User: What surface does this nanobody cover on its target, a histidine kinase from Xanthomonadaceae?

Target: MSTAPDLSGQGARADWLHRLRNELNTIGLAAAAAQLLMERGDRVGTQDNLKRVRDACTRCARLLDEPPV

Starting nanobody: QVQLVESGGGLVQAGGSLRLSCAASERLSSNSVMGWFRQAPGKEREFVAAIKWSGGYTDYADSVKGRFTISRDNNKNTISLQMNSLKPEDTAVYYCAALVYVYSGGTKTWTSHWGQGTQVTVSS

Backbone model:
Amino acid sequence: MSTAPDLSGQGARADWLHRLRNELNTIGLAAAAAQLLMERGDRVGTQDNLKRVRDACTRCARLLDEPPV
Amino acid sequence: QVQLVESGGGLVQAGGSLRLSCAASERLSSNSVMGWFRQAPGKEREFVAAIKWSGGYTDYADSVKGRFTISRDNNKNTISLQMNSLKPEDTAVYYCAALVYVYSGGTKTWTSHWGQGTQVTVSS
């Protein structure tokens, strides 16, 4: 496992949850930006923010595949 | 009918700073999002920064990370954008926008609101 002292039980879970929460907030904010730009017809900005949504979803999936413990 | 009013734009030298403000005419619900967008001449409007009204979570376009900071005033319906280390590429009309979560007619929905914009010009 780790070569460092393993204090990971509580800290690793808290870190993991923090990263998940950050990605969920990124998704929400990027989706809002995409909606605002879409309603104006700003196609490139809409696509850029939908990509930010998709990338954040991918990071969430990876986090869920690698839970602490 | 949320009205958004921007202020704080102007002319500034490269490397300088400006602070933009946007006031909303009424209190926003906790799930509402406010943010800043910009449009340079001949370009489409692009995302700059956003903040969730409850919890203060923020997000930024890559081009402004580390230089711009969005914040909200807890006691007012106001957001700000602190713009530091300004570059000529930041020259644009800056728009405040909100996506407001409302309960209307027995359903929950999102309504979009835009300000009129404030000019920011960064000279070399």
């Amino acid at each position: 496992m780790s070569t460092a002292p393993d204090l990971s039980g509580q800290g690793a879970r808290a870190d993991w949850l923090h990263r998940l929460r950050n990605e969920l907030n990124t998704i929400g904010l990027a989706a809002a930006a995409a909606q605002l730009l879409m309603e104006r017809g700003d196609r490139v900005g809409t696509q850029d923010n939908l990509k930010r949504v998709r990338d954040a979803c991918t990071r969430c999936a990876r986090l869920l595949d690698e839970p602490p413990v | 009918q949320v009205q958004l009013v921007e202020s704080g734009g102007g002319l500034v030298q490269a490397g300088g700073s400006l602070r933009l403000s946007c006031a909303a005419s009424e209190r926003l619900s906790s799930n509402s999002v406010m943010g800043w967008f910009r449009q340079a001449p001949g370009k489409e409007r692009e995302f700059v920064a956003a903040i969730k009204w409850s919890g203060g979570y923020t997000d930024y376009a890559d081009s402004v990370k580390g230089r711009f900071t969005i914040s909200r005033d807890n006691n007012k319906n106001t957001i700000s954008l602190q713009m530091n280390s300004l570059k000529p590429e930041d020259t644009a009309v800056y728009y405040c926008a909100a996506l407001v979560y409302v309960y209307s007619g027995g359903t929950k929905t999102w309504t979009s609101h835009w300000g009129q914009g404030t000019q920011v010009t960064v000279s070399s």

Advisor: It covers a helical face whose nonpolar middle, target Leu29, Ala32, Ala33, Leu36 and Leu37, is bordered by Asn25, Glu39, Arg40 and Arg52. Numbering runs sequentially along each chain, without an antibody scheme. All structures and outcomes here are computed predictions, not measurements.

User: How does the nanobody fare with p.Ile51Val + p.Tyr57Val + p.Asp59Phe + p.Ser112Leu?

Advisor: It is a far poorer predicted binder, with no reliable pose. In the starting design, CDR2 Tyr57 rests against target Asn25, Asp59 forms a salt bridge with target Arg52, and CDR3 Ser112 hydrogen-bonds to target Glu39. The replacements are all nonpolar, but this mutant cannot separate their effects.

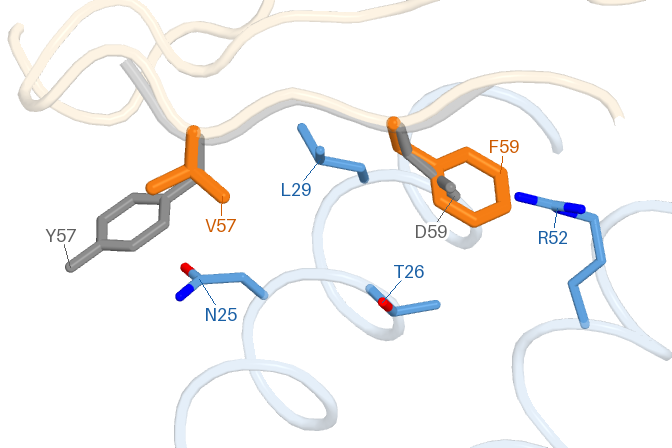
p.Tyr57Val + p.Asp59Phe laid onto the starting pose near target Asn25, Leu29 and Arg52, with old side chains gray, new ones orange and target residues blue. In every panel, a dashed line is a polar contact in that particular model; only those that persist from model to model count as bonds in the text.

User: And p.Ile51Val + p.Tyr57His + p.Leu99Thr + p.Ser112Gly?

Advisor: These are predicted to be severely damaging, and the complex is again uncertain. CDR3 Leu99 ordinarily lies against target Ala32, Gln35 and Leu36. Threonine offers less nonpolar surface there, and Gly112 has no hydroxyl for Glu39, so several causes are plausible.

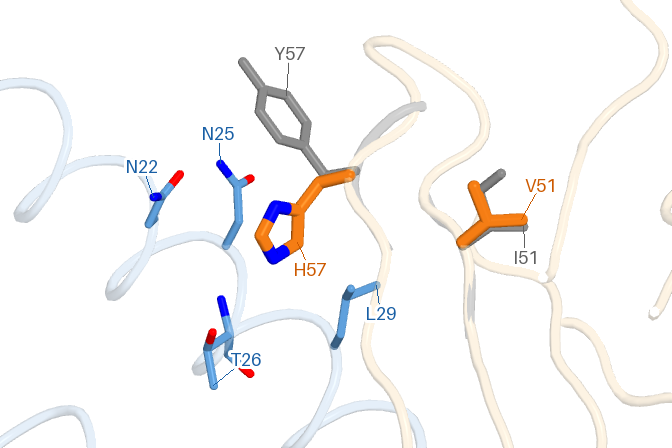
p.Tyr57His + p.Ile51Val overlaid on the starting pose beside target Asn25 and Leu29.

User: What about p.Ser112Leu alone?

Advisor: That mutation is enough to give a much poorer predicted binder, without a dependable pose. Leucine cannot hydrogen-bond to target Glu39 and puts greasy bulk beside a carboxylate, either of which could explain the loss.

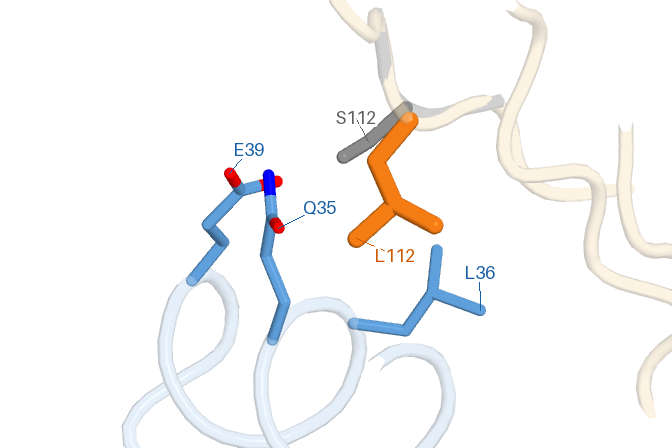
p.Ser112Leu placed on the starting pose near target Gln35, Leu36 and Glu39.

User: What happens with p.Val33Leu + p.Tyr57Lys + p.Thr58Gln + p.Asp59Glu?

Advisor: The prediction is heavily damaging, with no settled binding position. CDR1 Val33, which meets target Leu29 and Ala32, grows larger while CDR2 loses an aromatic ring. Glu59 keeps the negative charge, but that does not preserve the predicted complex.

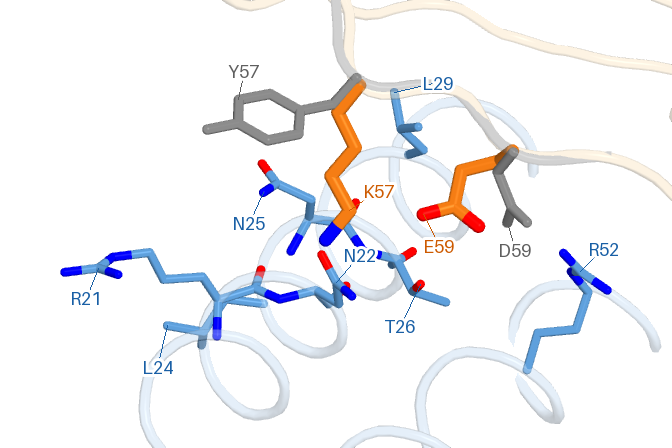
p.Tyr57Lys + p.Asp59Glu superimposed on the starting pose near target Asn25, Leu29 and Arg52.

User: And p.Lys52Gly + p.Tyr57Phe + p.Thr58Glu + p.Ala97Leu?

Advisor: This is a far poorer predicted binder whose placement is unresolved. Binder Lys52 and Thr58 only graze the target, whereas CDR3 Ala97 sits against target Leu36. Leucine might crowd that spot, though the CDR2 mutations could also be responsible.

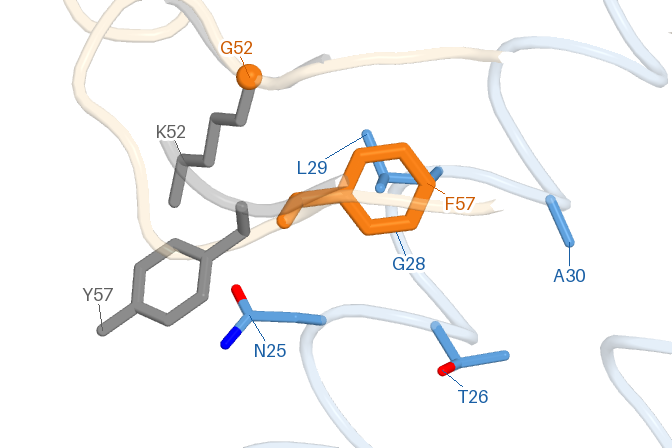
p.Tyr57Phe + p.Lys52Gly laid onto the starting pose beside target Asn25 and Leu29.

User: What does p.Val33Arg do?

Advisor: It is predicted to be tolerated, with essentially no change. Arginine still contacts target Leu29 and Ala32, probably through its hydrocarbon stem. Elsewhere, binder Arg45 loses its packing against target Arg40, and binder Leu99 against target Leu36. The starting design stays the current lead.

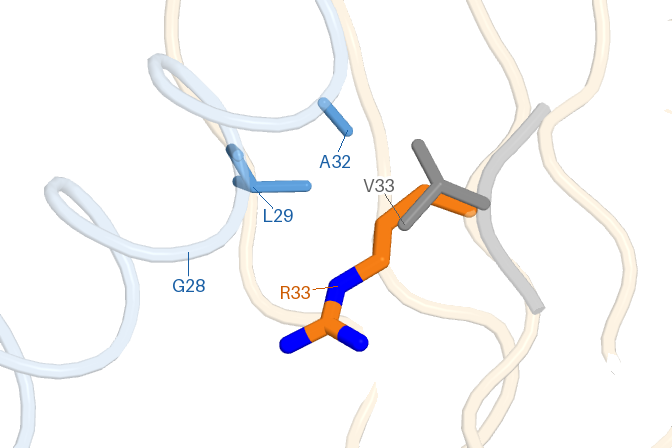
p.Val33Arg beside target Gly28, Leu29 and Ala32.

User: How about p.Ala98Ser?

Advisor: This mutant is a better predicted binder and becomes the current lead. Both alanine and serine at this CDR3 position merely brush target Leu36, so the contacts do not explain the gain.

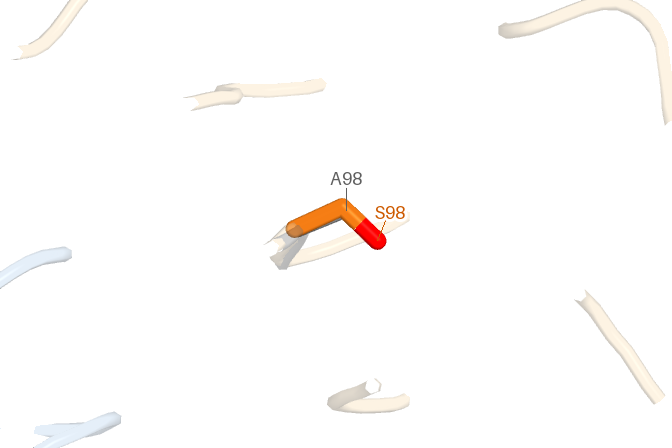
p.Ala98Ser, with no target residue close enough to draw.

User: With Ser98 in place, what about p.Asp59Val?

Advisor: It is predicted to be damaging. Valine keeps the contact with target Leu29 and adds Thr26, but gives up the salt bridge to Arg52. The likely problem is that this short side chain offers Arg52 nothing in exchange.

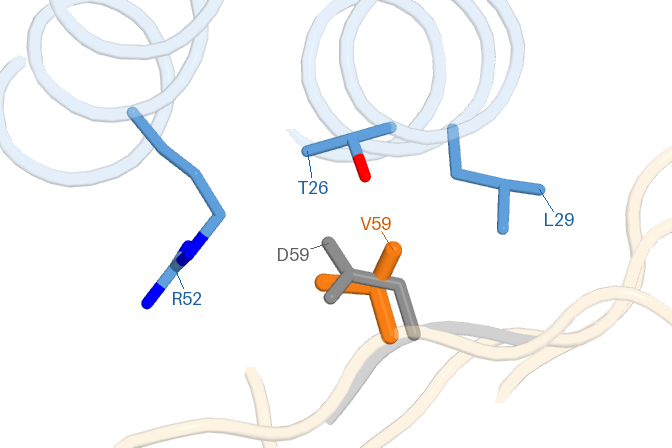
p.Asp59Val near target Thr26, Leu29 and Arg52.

User: And p.Leu99Ala?

Advisor: The result is a much poorer predicted binder. Alanine still touches target Leu36 but no longer reaches Ala32 or Gln35, suggesting that leucine's length is needed to cover this stretch of helix.

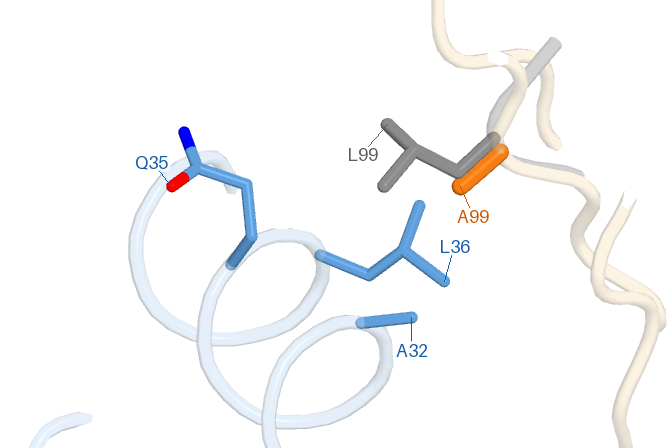
p.Leu99Ala facing target Ala32, Gln35 and Leu36.

User: What comes of p.Val33Ile + p.Tyr57Glu + p.Thr58Asp + p.Leu99Phe?

Advisor: Together they are predicted to be very damaging, leaving no credible pose. CDR2 gains acidic groups near target Asn25 and Leu29, while bulkier side chains flank target Ala32. Either charge or crowding could be at fault.

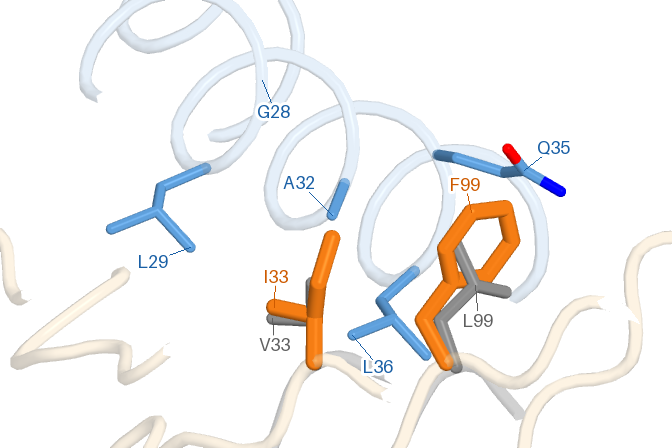
p.Leu99Phe + p.Val33Ile overlaid on the current lead's pose near target Leu29, Ala32, Gln35 and Leu36.

User: What about p.Tyr57Phe by itself?

Advisor: It makes a poorer predicted binder. The ring still lies against target Asn25, and only the hydroxyl is gone. That group may suit these polar surroundings, but no lost contact accounts for the decline.

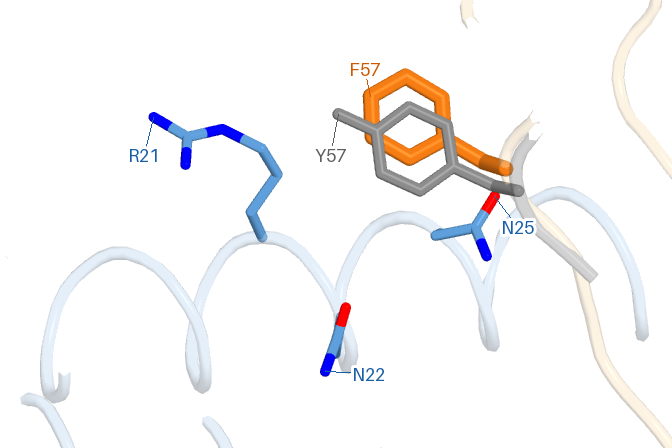
p.Tyr57Phe beside target Arg21, Asn22 and Asn25.

User: And p.Leu28Ile + p.Lys52Asn + p.Asp59Leu + p.Tyr103Asn?

Advisor: This combination is predicted to be advantageous and becomes the current lead. Binder Asn52 hydrogen-bonds to target Asn25, which lysine only grazed. Leu59 trades the salt bridge for packing against target Ala30 and Arg52 while keeping Leu29, so it reaches residues that valine misses. Positions 28 in CDR1 and 103 in CDR3 have no persistent target contact before or after. The CDR2 contacts offer a plausible explanation, but no single mutation can be credited.

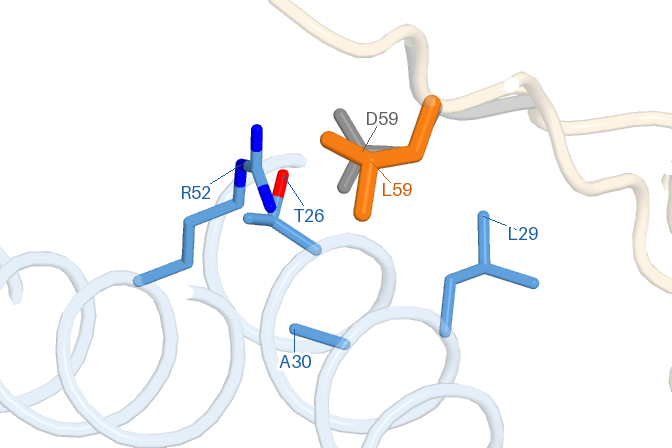
p.Asp59Leu among target Thr26, Leu29, Ala30 and Arg52.

User: How does that design respond to p.Lys108Thr?

Advisor: The mutation is predicted to be tolerated, making no real difference. Neither side chain at this CDR3 position stays in touch with the target. The current lead keeps Lys108.

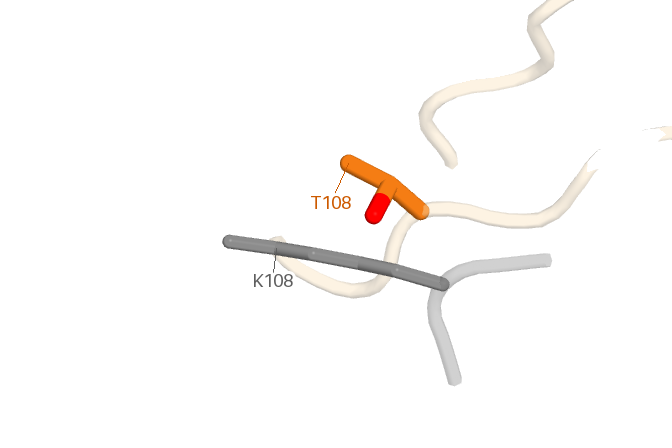
p.Lys108Thr, with no target residue near enough to show.

User: What about p.Ala50Ile + p.Leu59Phe + p.Ser98Asp + p.Ser112Trp?

Advisor: That yields a far poorer predicted binder with no trustworthy pose. CDR2 positions 50 and 59 gain bulk around target Leu29, Asp98 brings charge near target Leu36, and Trp112 removes the hydroxyl that bonds to target Glu39. The last fits the p.Ser112Leu result, though any could contribute.

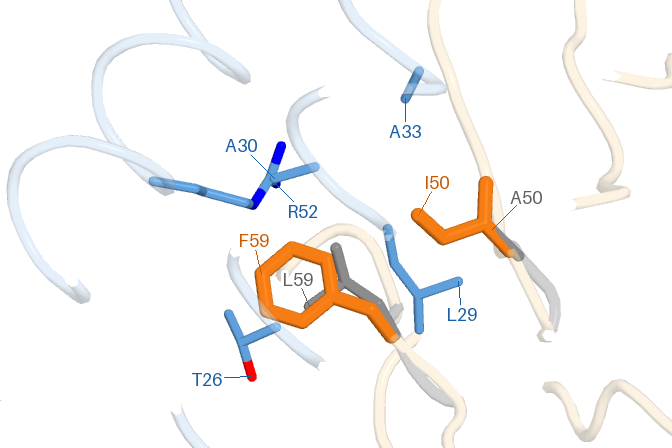
p.Leu59Phe + p.Ala50Ile laid onto the current lead's pose near target Leu29, Ala30, Ala33 and Arg52.

User: And p.Asn52Lys + p.Leu59Asp + p.Asn103Tyr + p.Thr111Tyr?

Advisor: These are predicted to be strongly damaging. Binder Lys52 keeps a hydrogen bond to target Asn25, and binder Ala50 now presses on target Leu29. However, Asp59 touches only Leu29, losing Ala30 and Arg52 without recovering its salt bridge. This hints that Leu59's packing matters, although CDR3 positions 103 and 111, both without lasting target contact, could act indirectly.

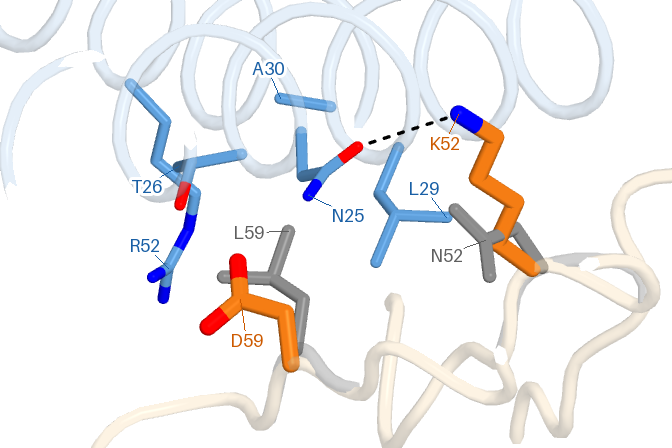
p.Leu59Asp + p.Asn52Lys near target Asn25, Leu29, Ala30 and Arg52.

User: What of p.Thr58Leu + p.Leu59Lys + p.Ser98Ala + p.Leu99Phe?

Advisor: This mutant is a much poorer predicted binder, and its pose is uncertain. Lys59 would put positive charge near target Arg52, Phe99 may fit badly against target Ala32 and Leu36, and the earlier Ser98 gain is undone. Their individual shares are unknown.

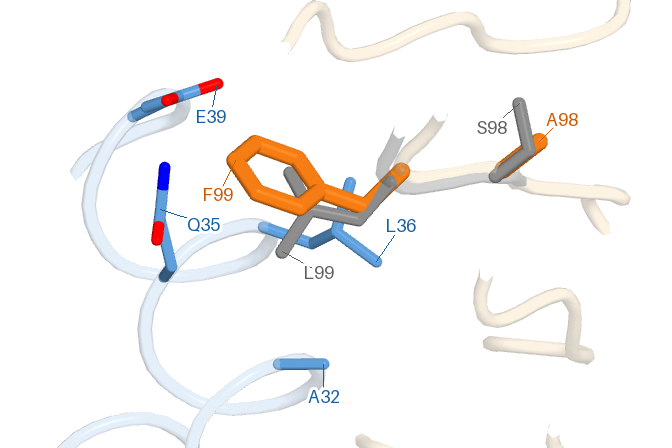
p.Leu99Phe + p.Ser98Ala overlaid on the current lead's pose near target Ala32, Gln35, Leu36 and Glu39.

User: Which design is best overall, and what does this target want?

Advisor: The best carries p.Leu28Ile + p.Lys52Asn + p.Asp59Leu + p.Ala98Ser + p.Tyr103Asn. It is a better predicted binder than the start, with a confidently modelled interface.

Final nanobody: QVQLVESGGGLVQAGGSLRLSCAASERISSNSVMGWFRQAPGKEREFVAAINWSGGYTLYADSVKGRFTISRDNNKNTISLQMNSLKPEDTAVYYCASLVYVNSGGTKTWTSHWGQGTQVTVSS

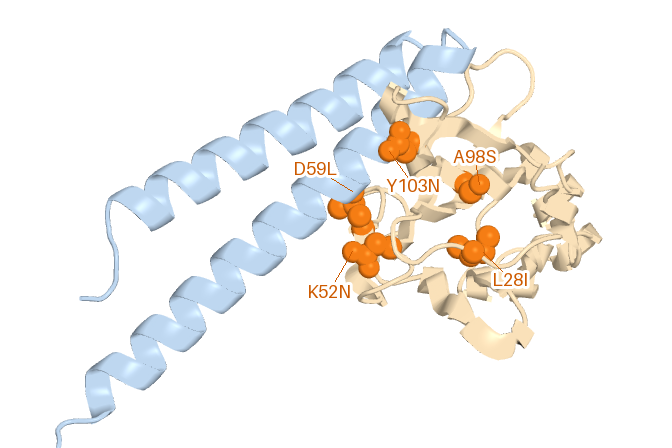
The whole final complex, with the target pale blue, the binder pale orange and side chains that differ from the start as orange spheres.

The predictions favor nonpolar cover along the target helix, with polar partners at its edges. Binder Leu99 spans target Ala32, Gln35 and Leu36, and Leu59 covers target Leu29, Ala30 and Arg52. Binder Val33, Ala97 and framework Phe37, Phe47 and Trp114 extend the packing, while framework Glu44 and Arg45 meet the target's turn around Asp42. The framework residues are never varied, so their importance is inferred from contacts alone.

At the edges, the predictions favor small, polar Ser112 for target Glu39 and Tyr57, hydroxyl included, against target Arg21 and Asn25. Ser98 helps for unclear reasons, while Asn52, like Leu59, has support only in combination. The changes to avoid are leucine at 112, alanine at 99, valine at 59 and phenylalanine at 57. Mutants that alter several contact positions together usually lose a reliable pose.